Q: The target is a DUF982 domain-containing protein from an unclassified Mesorhizobium: MKSFTLDGKRHKIHPKIPLQQIRWLIGRQHVGTPDAEIEELIIARAKDWPRAAIDSAKKFALLCHRKNQNLVKEMRL

The starting nanobody, numbered sequentially along its chain, is: QLQLVESGGGLVQAGGSMRLSCAASRNIADAIMGWHRQAPGKQRELVAKIIGDIPGYADSVKGRFTISRDNTKNTVYLQMNSLKVEDTAVYYCAALDLGAAQLYWGQGTQVTVSS

Modelled complex:
């Protein structure tokens, strides 16, 4: 079983989900990209996955996106 | 892992110029690079950043400081002109690698502007 933490809550994630590939993909997005658009990136790449795996990957992608939004605050003028 | 090493700091008269360098241990073409400074008793502040080839500056340094990068040397520069005593600070290079979800910092280099 694989998991990740979001807002202090532990989430289970499908063990075959490529976490580093998702992190890299989300890191290439503008931090202002809407959450729905982030989710569409995951859906487009996971169209053959079980629904539970898609849901887990979307949650992980949004966590990465939130982390990047927080990191860019150090680079805000 | 990304290591950043600043150099080029020192003592300079007000009105003078100084160029800081930040050498990175690997390719930084896709990183957001920046220069922060921290004066004694003050919070660290961003003074310049560069995203791709697009620079941005704090109002306090606009027209006086220029950030640039040379990706073939994995190096970022801060050209500081018309220096003022209030520019005295430790200057830190920062690299934001969103692909790794990491913000990296150098150890800093002291810039002292005397009147």
């Amino acid at each position: 079983m694989k998991s990740f933490t979001l807002d202090g809550k532990r989430h289970k994630i499908h063990p075959k989900i490529p976490l580093q590939q998702i992190r890299w993909l989300i890191g290439r997005q503008h931090v202002g990209t809407p959450d729905a658009e982030i989710e569409e990136l995951i859906i487009a790449r996971a169209k053959d996955w079980p629904r539970a795996a898609i849901d887990s990957a979307k949650k992980f992608a949004l966590l990465c996106h939130r982390k990047n939004q927080n990191l860019v605050k150090e680079m805000r003028l | 892992q990304l290591q950043l090493v600043e150099s080029g700091g020192g003592l300079v008269q007000a009105g003078g110029s100084m160029r800081l360098s930040c050498a990175a241990s690997r390719n930084i073409a896709d990183a957001i690079m920046g220069w922060h400074r921290q004066a004694p008793g003050k919070q660290r502040e961003l003074v310049a950043k560069i995203i791709g080839d697009i620079p941005g500056y704090a109002d306090s340094v606009k027209g006086r400081f220029t950030i640039s990068r040379d990706n073939t040397k994995n190096t970022v520069y801060l050209q500081m002109n018309s220096l003022k005593v209030e520019d005295t600070a430790v200057y830190y290079c920062a690299a934001l690698d969103l692909g790794a979800a990491q913000l990296y910092w150098g150890q800093g280099t002291q810039v002292t502007v005397s009147s």

A: Every structure and outcome here is a computed prediction, and none comes from measurement.

Q: Is the nanobody's Y57W+L98N+G99R variant worse at binding than the starting sequence?

A: Yes, it is predicted to be worse. In the starting CDR3 loop, Leu98 rests against target Gly27, Asn68 and Val72, while Gly99 skims target Arg23, Trp24 and Gly27. Tyr57 in CDR2 just reaches target Leu77. The variant has no reliable placement, so the three effects cannot be separated. The start remains the parent sequence.

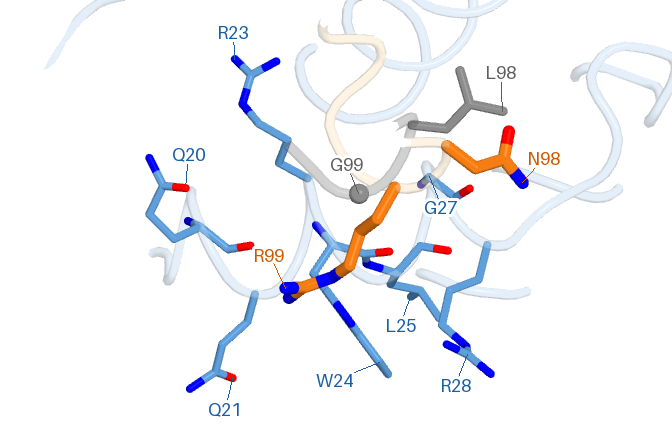
L98N and G99R are overlaid on the parent's pose near target Arg23, Trp24 and Gly27, with old side chains gray, new ones orange and target residues blue. These views use one predicted model apiece and draw its polar contacts as dashes; the discussion ignores those that don't recur across predictions.

Q: Does binding survive M33D+L98I intact?

A: No, predicted binding weakens. Binder Met33 lies at the edge of target Met75, where aspartate would bring a charge near a nonpolar side chain. Isoleucine branches closer to the backbone than binder Leu98 and may fit target Gly27, Asn68 and Val72 less well. Without a dependable structure, either could be responsible.

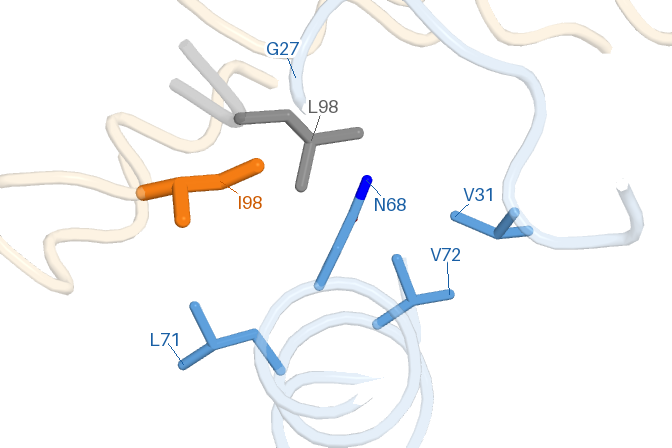
L98I is shown with target Gly27, Asn68 and Val72.

Q: What does G34L+L98Y+A100R do to binding?

A: It strengthens predicted binding, and this becomes the parent sequence. Binder Leu34 reaches target Leu77, and binder Arg100 lies against target Arg23, which alanine only grazes. Binder Tyr98 keeps leucine's partners, adds target Gln29 and His30, and makes a backbone hydrogen bond to target Asn68.

The nanobody also shifts. Its Gly99 gains a backbone hydrogen bond to target Arg23, and its Ala101 meets target Cys64. Binder His36 trades its hydrogen bond to target Glu74 for packing against target Met75, which binder Ile32 and Leu46 give up. No single mutation can take the credit.

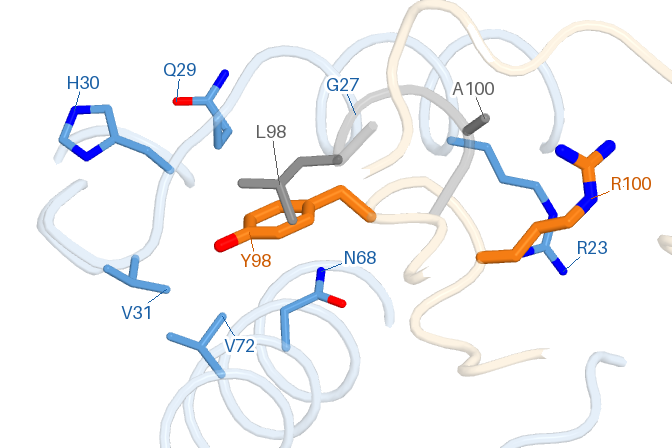
L98Y and A100R are shown with target Arg23, Gln29, His30 and Asn68.

Q: Does A101V cost us anything in binding to the target?

A: Yes, a great deal of predicted binding is lost. Binder Ala101 sits against target Cys64 and Lys67, with a backbone hydrogen bond to the latter. The valine variant cannot be placed reliably, but its two extra methyl groups plausibly keep the loop from approaching this helix so closely.

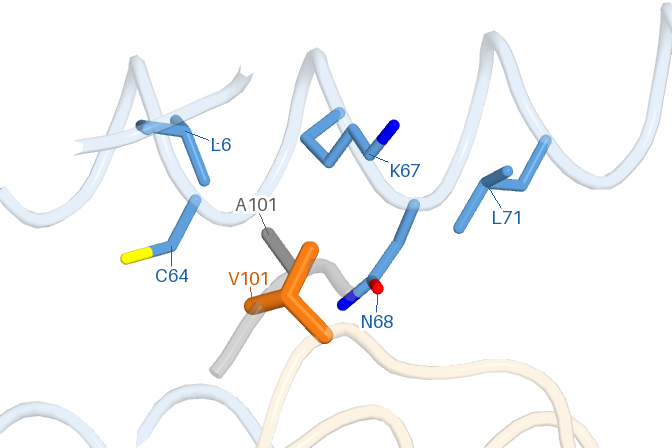
A101V is shown with target Cys64, Lys67 and Asn68.

Q: Is the R100G variant worse at binding than the parent sequence?

A: Yes, far worse in the prediction, with no clear bound arrangement. Glycine removes the side chain that lies against target Arg23 and makes the loop more flexible, either of which could matter.

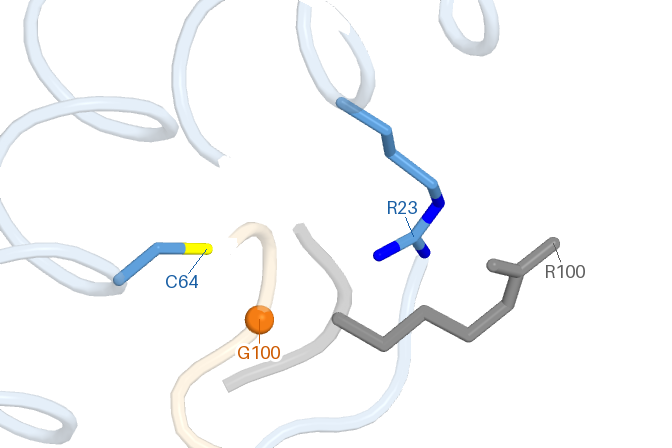
R100G is overlaid on the parent's pose beside target Arg23 and Cys64.

Q: Does binding survive Y98H+G99E intact?

A: No, modelled binding weakens sharply. Histidine offers less surface than binder Tyr98 to the patch around target Gly27 and Val72. Glutamate adds bulk and charge where binder Gly99 bonds through its backbone to target Arg23. The new contacts are too uncertain to say which matters more.

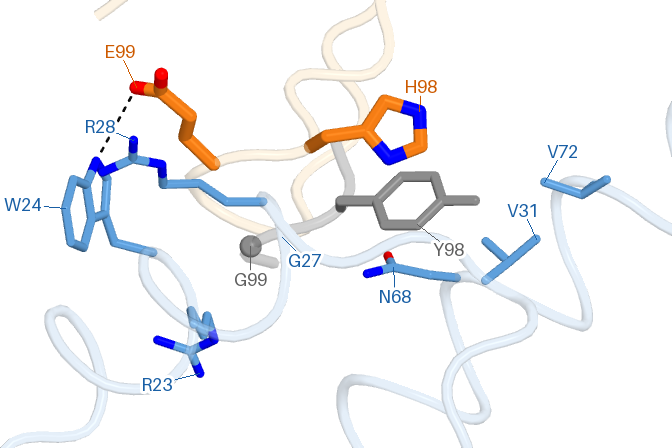
Y98H and G99E are shown with target Arg23, Gly27, Asn68 and Val72.

Q: What does R100M do to binding?

A: It greatly weakens predicted binding and leaves no trustworthy pose. Methionine is long and flexible, yet it cannot stand in for binder Arg100 against target Arg23. Together with the glycine result, this suggests that the guanidinium group matters. Two arginines can stack despite their like charges, though that explanation is an inference.

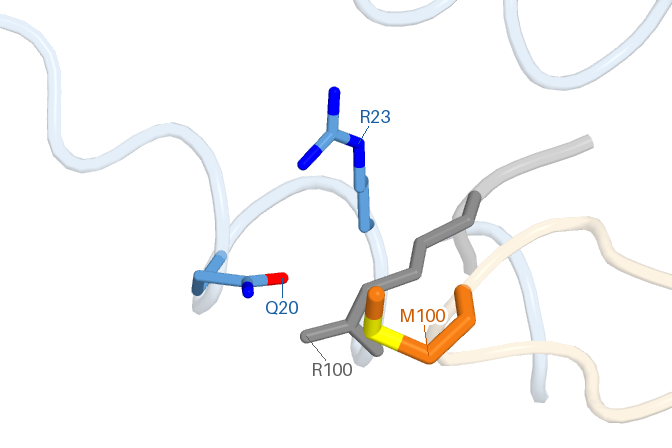
R100M is shown with target Gln20 and Arg23.

Q: Does L96P+G99T cost us anything in binding?

A: Yes, computed binding drops, and the variant's position is uncertain. Binder Leu96 normally covers target Leu71, and proline would shorten that hydrophobic reach while constraining the backbone. Threonine may also crowd the spot where binder Gly99 bonds to target Arg23.

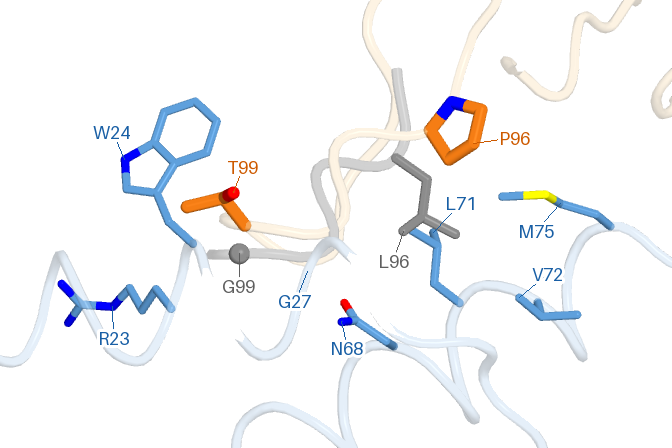
L96P and G99T are shown with target Arg23, Gly27 and Leu71.

Q: Is A31F+Y98L+A101V worse at binding than the parent sequence?

A: Yes, it is predicted to be far worse, and no convincing complex emerges. Binder Ala31 has no steady partner, while binder Tyr98 has a broad footprint around target Gly27 and Asn68. A101V, beside target Cys64 and Lys67, is very damaging alone and could explain the loss, so this trial says little about the other two mutations.

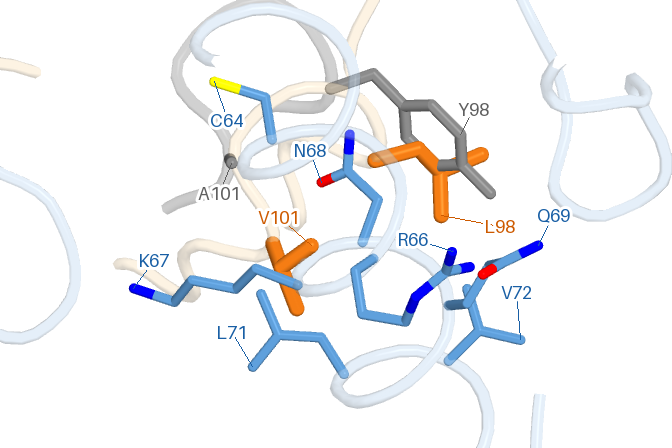
Y98L and A101V are overlaid on the parent's pose near target Cys64, Lys67, Asn68 and Val72.

Q: Does binding survive Y98L alone?

A: Yes, and it is predicted to improve, making this the parent sequence. Binder Leu98 keeps the packing against target Gly27 and Asn68 and the backbone hydrogen bond to the latter, while letting go of target Gln29, His30 and Val72. Elsewhere, binder Lys49 gains a hydrogen bond to the backbone of target Leu77. The ring's wider reach seems unnecessary, and the smaller leucine may let the rest of the nanobody settle better.

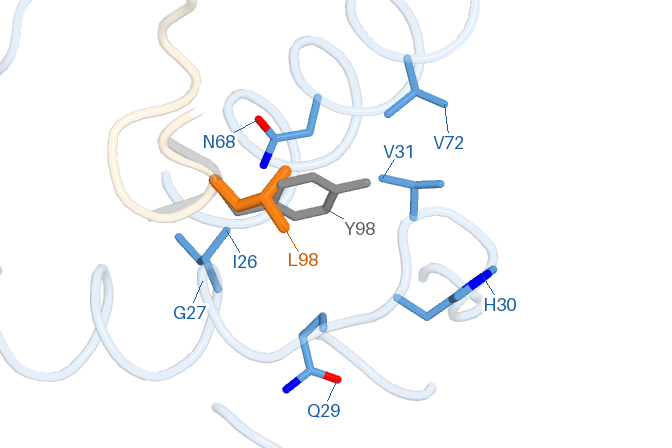
Y98L is shown with target Gly27, Gln29, His30, Asn68 and Val72.

Q: What does A101T do to binding?

A: It weakens predicted binding severely. Binder Thr101 still meets target Cys64 and Lys67, and binder Ile32, Leu34 and Leu96 even gain packing with target Leu77, Met75 and Val72, respectively. However, binder Asp30 loses a salt bridge to target Arg28, and the hydrogen bonds from binder Lys49 and Gly99 to target Leu77 and Arg23 disappear. As with valine, a branched side chain may be too large here, displacing polar contacts elsewhere.

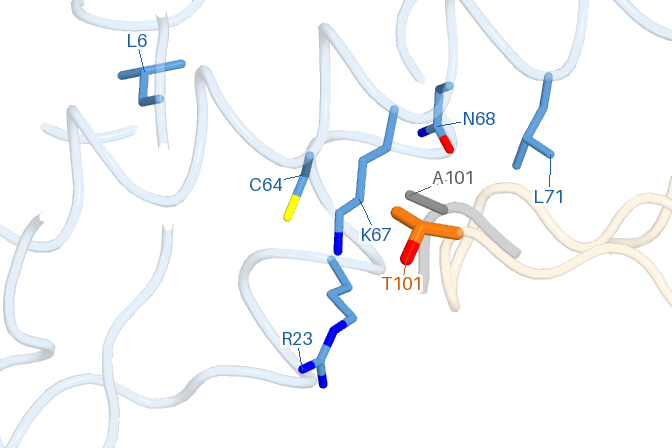
A101T is shown with target Arg23, Cys64 and Lys67.

Q: Does G99A cost us anything in binding?

A: Yes, the predicted loss is large, with no well-defined pose. Binder Gly99 approaches target Arg23 closely enough for a backbone hydrogen bond. There may be no room for even a methyl group, or the loop may need backbone angles that only glycine adopts easily.

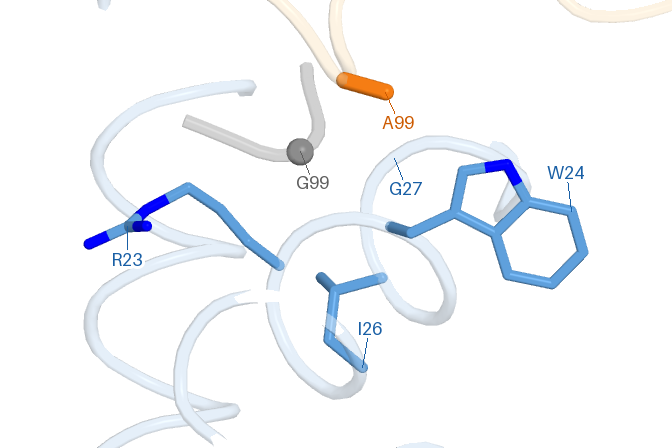
G99A is shown with target Arg23, Trp24, Ile26 and Gly27.

Q: Is the G99S variant worse at binding than the parent sequence?

A: Yes, it is computed to be much worse, and its contacts are unresolved. Serine's hydroxyl apparently offers no compensation near target Arg23. With small polar and nonpolar replacements both faring badly, the likely problem is having a side chain at all.

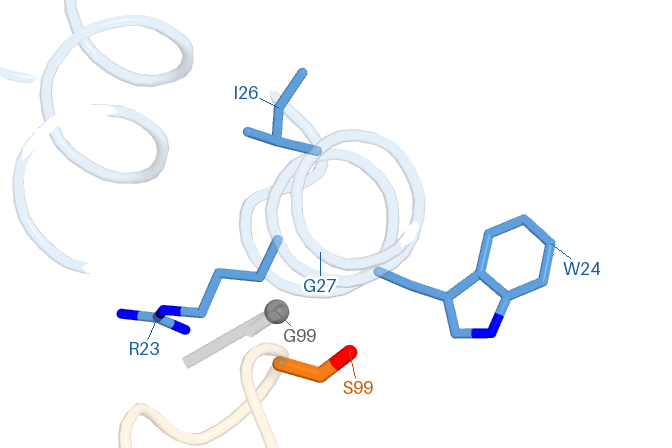
G99S is shown with target Arg23, Trp24, Ile26 and Gly27.

Q: Does binding survive L96Y+D97P+L103I intact?

A: No, predicted binding falls steeply. Binder Leu96 and Leu103 both lean on target Leu71, with Leu103 also covering target Met75, while binder Asp97 only brushes target Asn68. Reshaping both leucines could spoil that hydrophobic fit, and proline could distort the loop, but there is no reliable structure to decide between these.

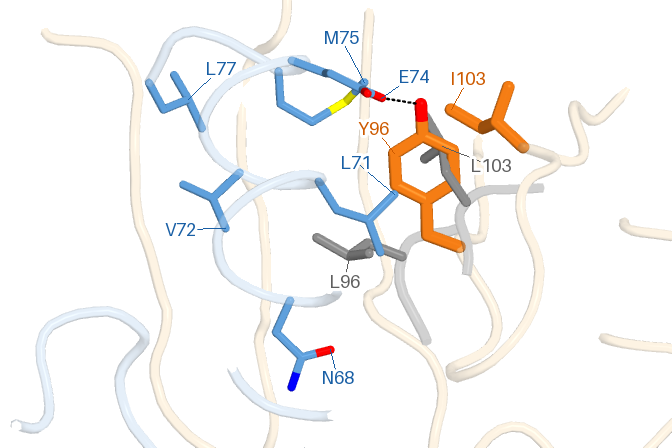
L96Y and L103I are shown with target Leu71, Val72, Glu74 and Met75.

Q: What does L34G+Q102S do to binding?

A: It strengthens modelled binding, and both mutations pass into the parent sequence. Binder Gly34 gives up leucine's contact with target Leu77. Binder Ser102, like the glutamine, only skims target Leu71, and it also brushes target Asn68.

The larger changes lie elsewhere. Binder Ile32 and Leu46 return to target Met75, and binder His36 leaves that residue to bond again with the backbone of target Glu74. Binder Asp30 loses its salt bridge to target Arg28, and binder Lys49 hydrogen-bonds to the backbone of target Met75 but no longer to that of Leu77. Removing leucine's bulk may let its neighbours close around the methionine, though neither mutation is tested alone.

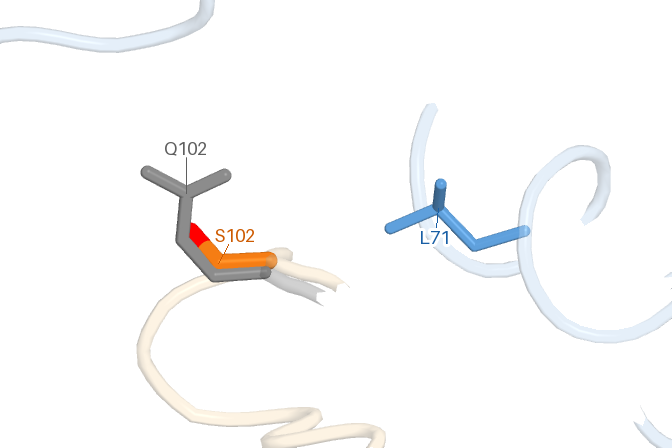
Q102S is shown with target Leu71.

Q: Does K49P+L96P+R100T cost us anything in binding?

A: Yes, a heavy loss is predicted, with no settled placement. Proline cannot supply binder Lys49's hydrogen bond to target Met75, and is unlikely to match binder Leu96 across target Leu71, Val72 and Met75. Threonine also removes the arginine that meets target Arg23. Any of these could contribute.

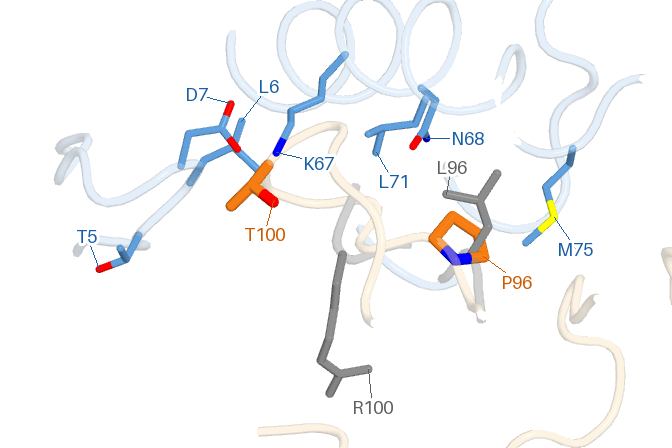
L96P and R100T are overlaid on the parent's pose with target Lys67, Asn68, Leu71 and Met75.

Q: Is A31F+D53G+A101V worse at binding than the parent sequence?

A: Yes, it is expected to be far worse. Neither binder Ala31 nor Asp53 has a steady target contact, whereas binder Ala101 fits against target Cys64 and Lys67. The variant's geometry is uncertain, but valine is the main suspect given its effect alone.

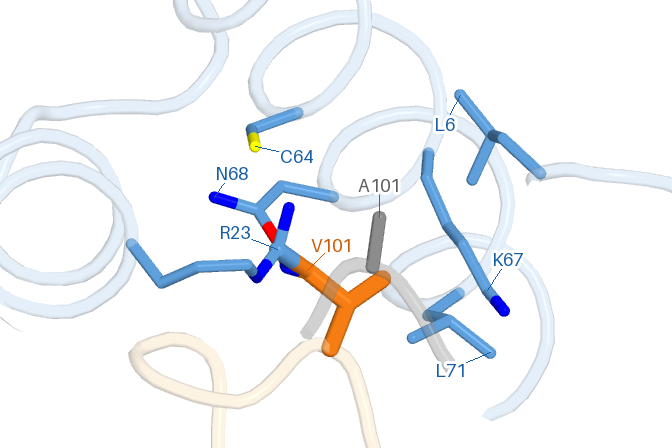
A101V is shown with target Leu6, Cys64 and Lys67.

Q: Does binding survive Y57W+L96N+G99E intact?

A: No, it weakens greatly in the prediction, leaving no credible pose. Asparagine puts a polar amide where binder Leu96 covers target Leu71, Val72 and Met75, and glutamate replaces the sensitive binder Gly99. Both are plausible causes. Binder Tyr57 hardly reaches target Leu77, and the effect of replacing it remains unknown.

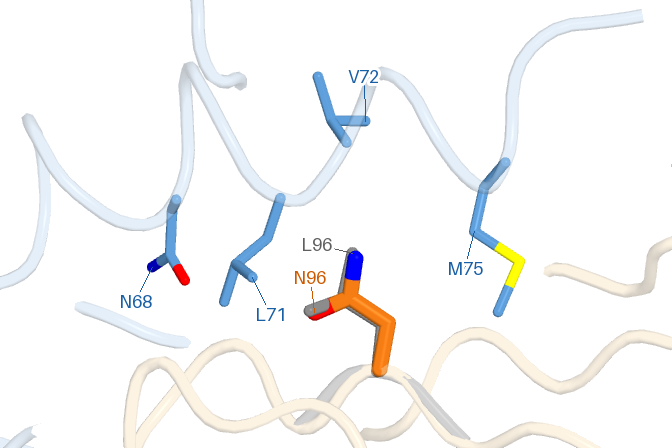
L96N is overlaid on the parent's pose near target Leu71, Val72 and Met75.

Q: What does A58V+S102F+L103F do to binding?

A: It sharply weakens predicted binding. Binder Leu103 rests against target Leu71 and Glu74, while binder Ser102 and Ala58 make only glancing contacts. Two adjacent phenyl rings might crowd the target helix, but the variant cannot be positioned well enough to tell.

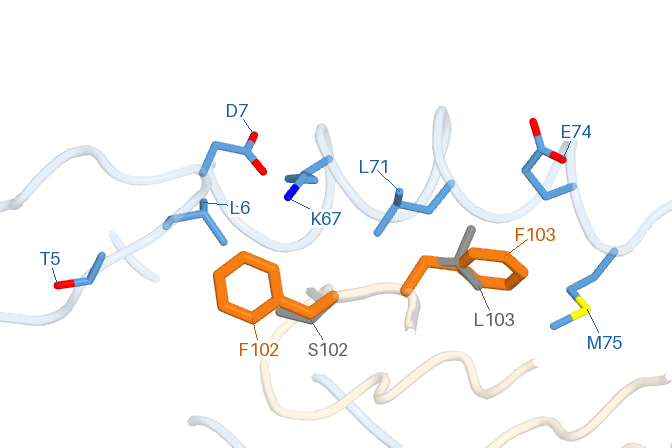
S102F and L103F are overlaid on the parent's pose near target Lys67, Leu71 and Glu74.

Q: Which design ranks best overall?

A: The parent sequence that comes out of the L34G+Q102S trial: QLQLVESGGGLVQAGGSMRLSCAASRNIADAIMGWHRQAPGKQRELVAKIIGDIPGYADSVKGRFTISRDNTKNTVYLQMNSLKVEDTAVYYCAALDLGRASLYWGQGTQVTVSS

Positions 34 and 98 are back to their starting residues, so it differs from the start only by A100R+Q102S. Its predicted binding is far better than the start's, with moderate confidence in the modelled interface.

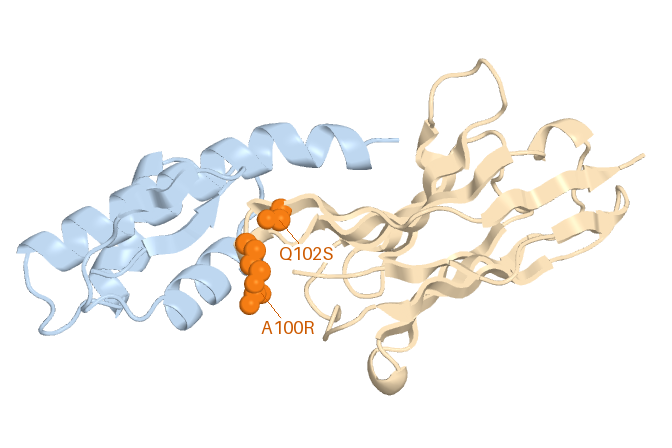
The whole complex shows the target in pale blue and the binder in pale orange, with the A100R and Q102S side chains as orange spheres.

Q: What does this target want from a binder?

A: The predictions favor leucines in CDR3 against the target's helices: binder Leu96 on target Leu71, Val72 and Met75, binder Leu98 on target Gly27 and Asn68, and binder Leu103 on target Leu71 and Glu74. Single mutations give the clearest preferences: leucine over tyrosine at 98, glycine at 99, arginine at 100 despite the like charge of target Arg23, and a small alanine at 101. The loop's backbone adds hydrogen bonds to target Lys67 and Asn68.

Outside CDR3, binder Ile32 and Leu46 supply nonpolar surface for target Met75. Binder His36 and Lys49 bond to the backbone of target Glu74 and Met75, and binder Arg44 forms a salt bridge with target Glu74, although none of these binder positions is varied alone.

The predictions disfavor adding a side chain at binder position 99, branching at 101, or losing the arginine at 100. Proline, polar or aromatic residues at 96 and aromatic rings at 102 and 103 also look unfavorable, though that evidence comes only from combined mutations.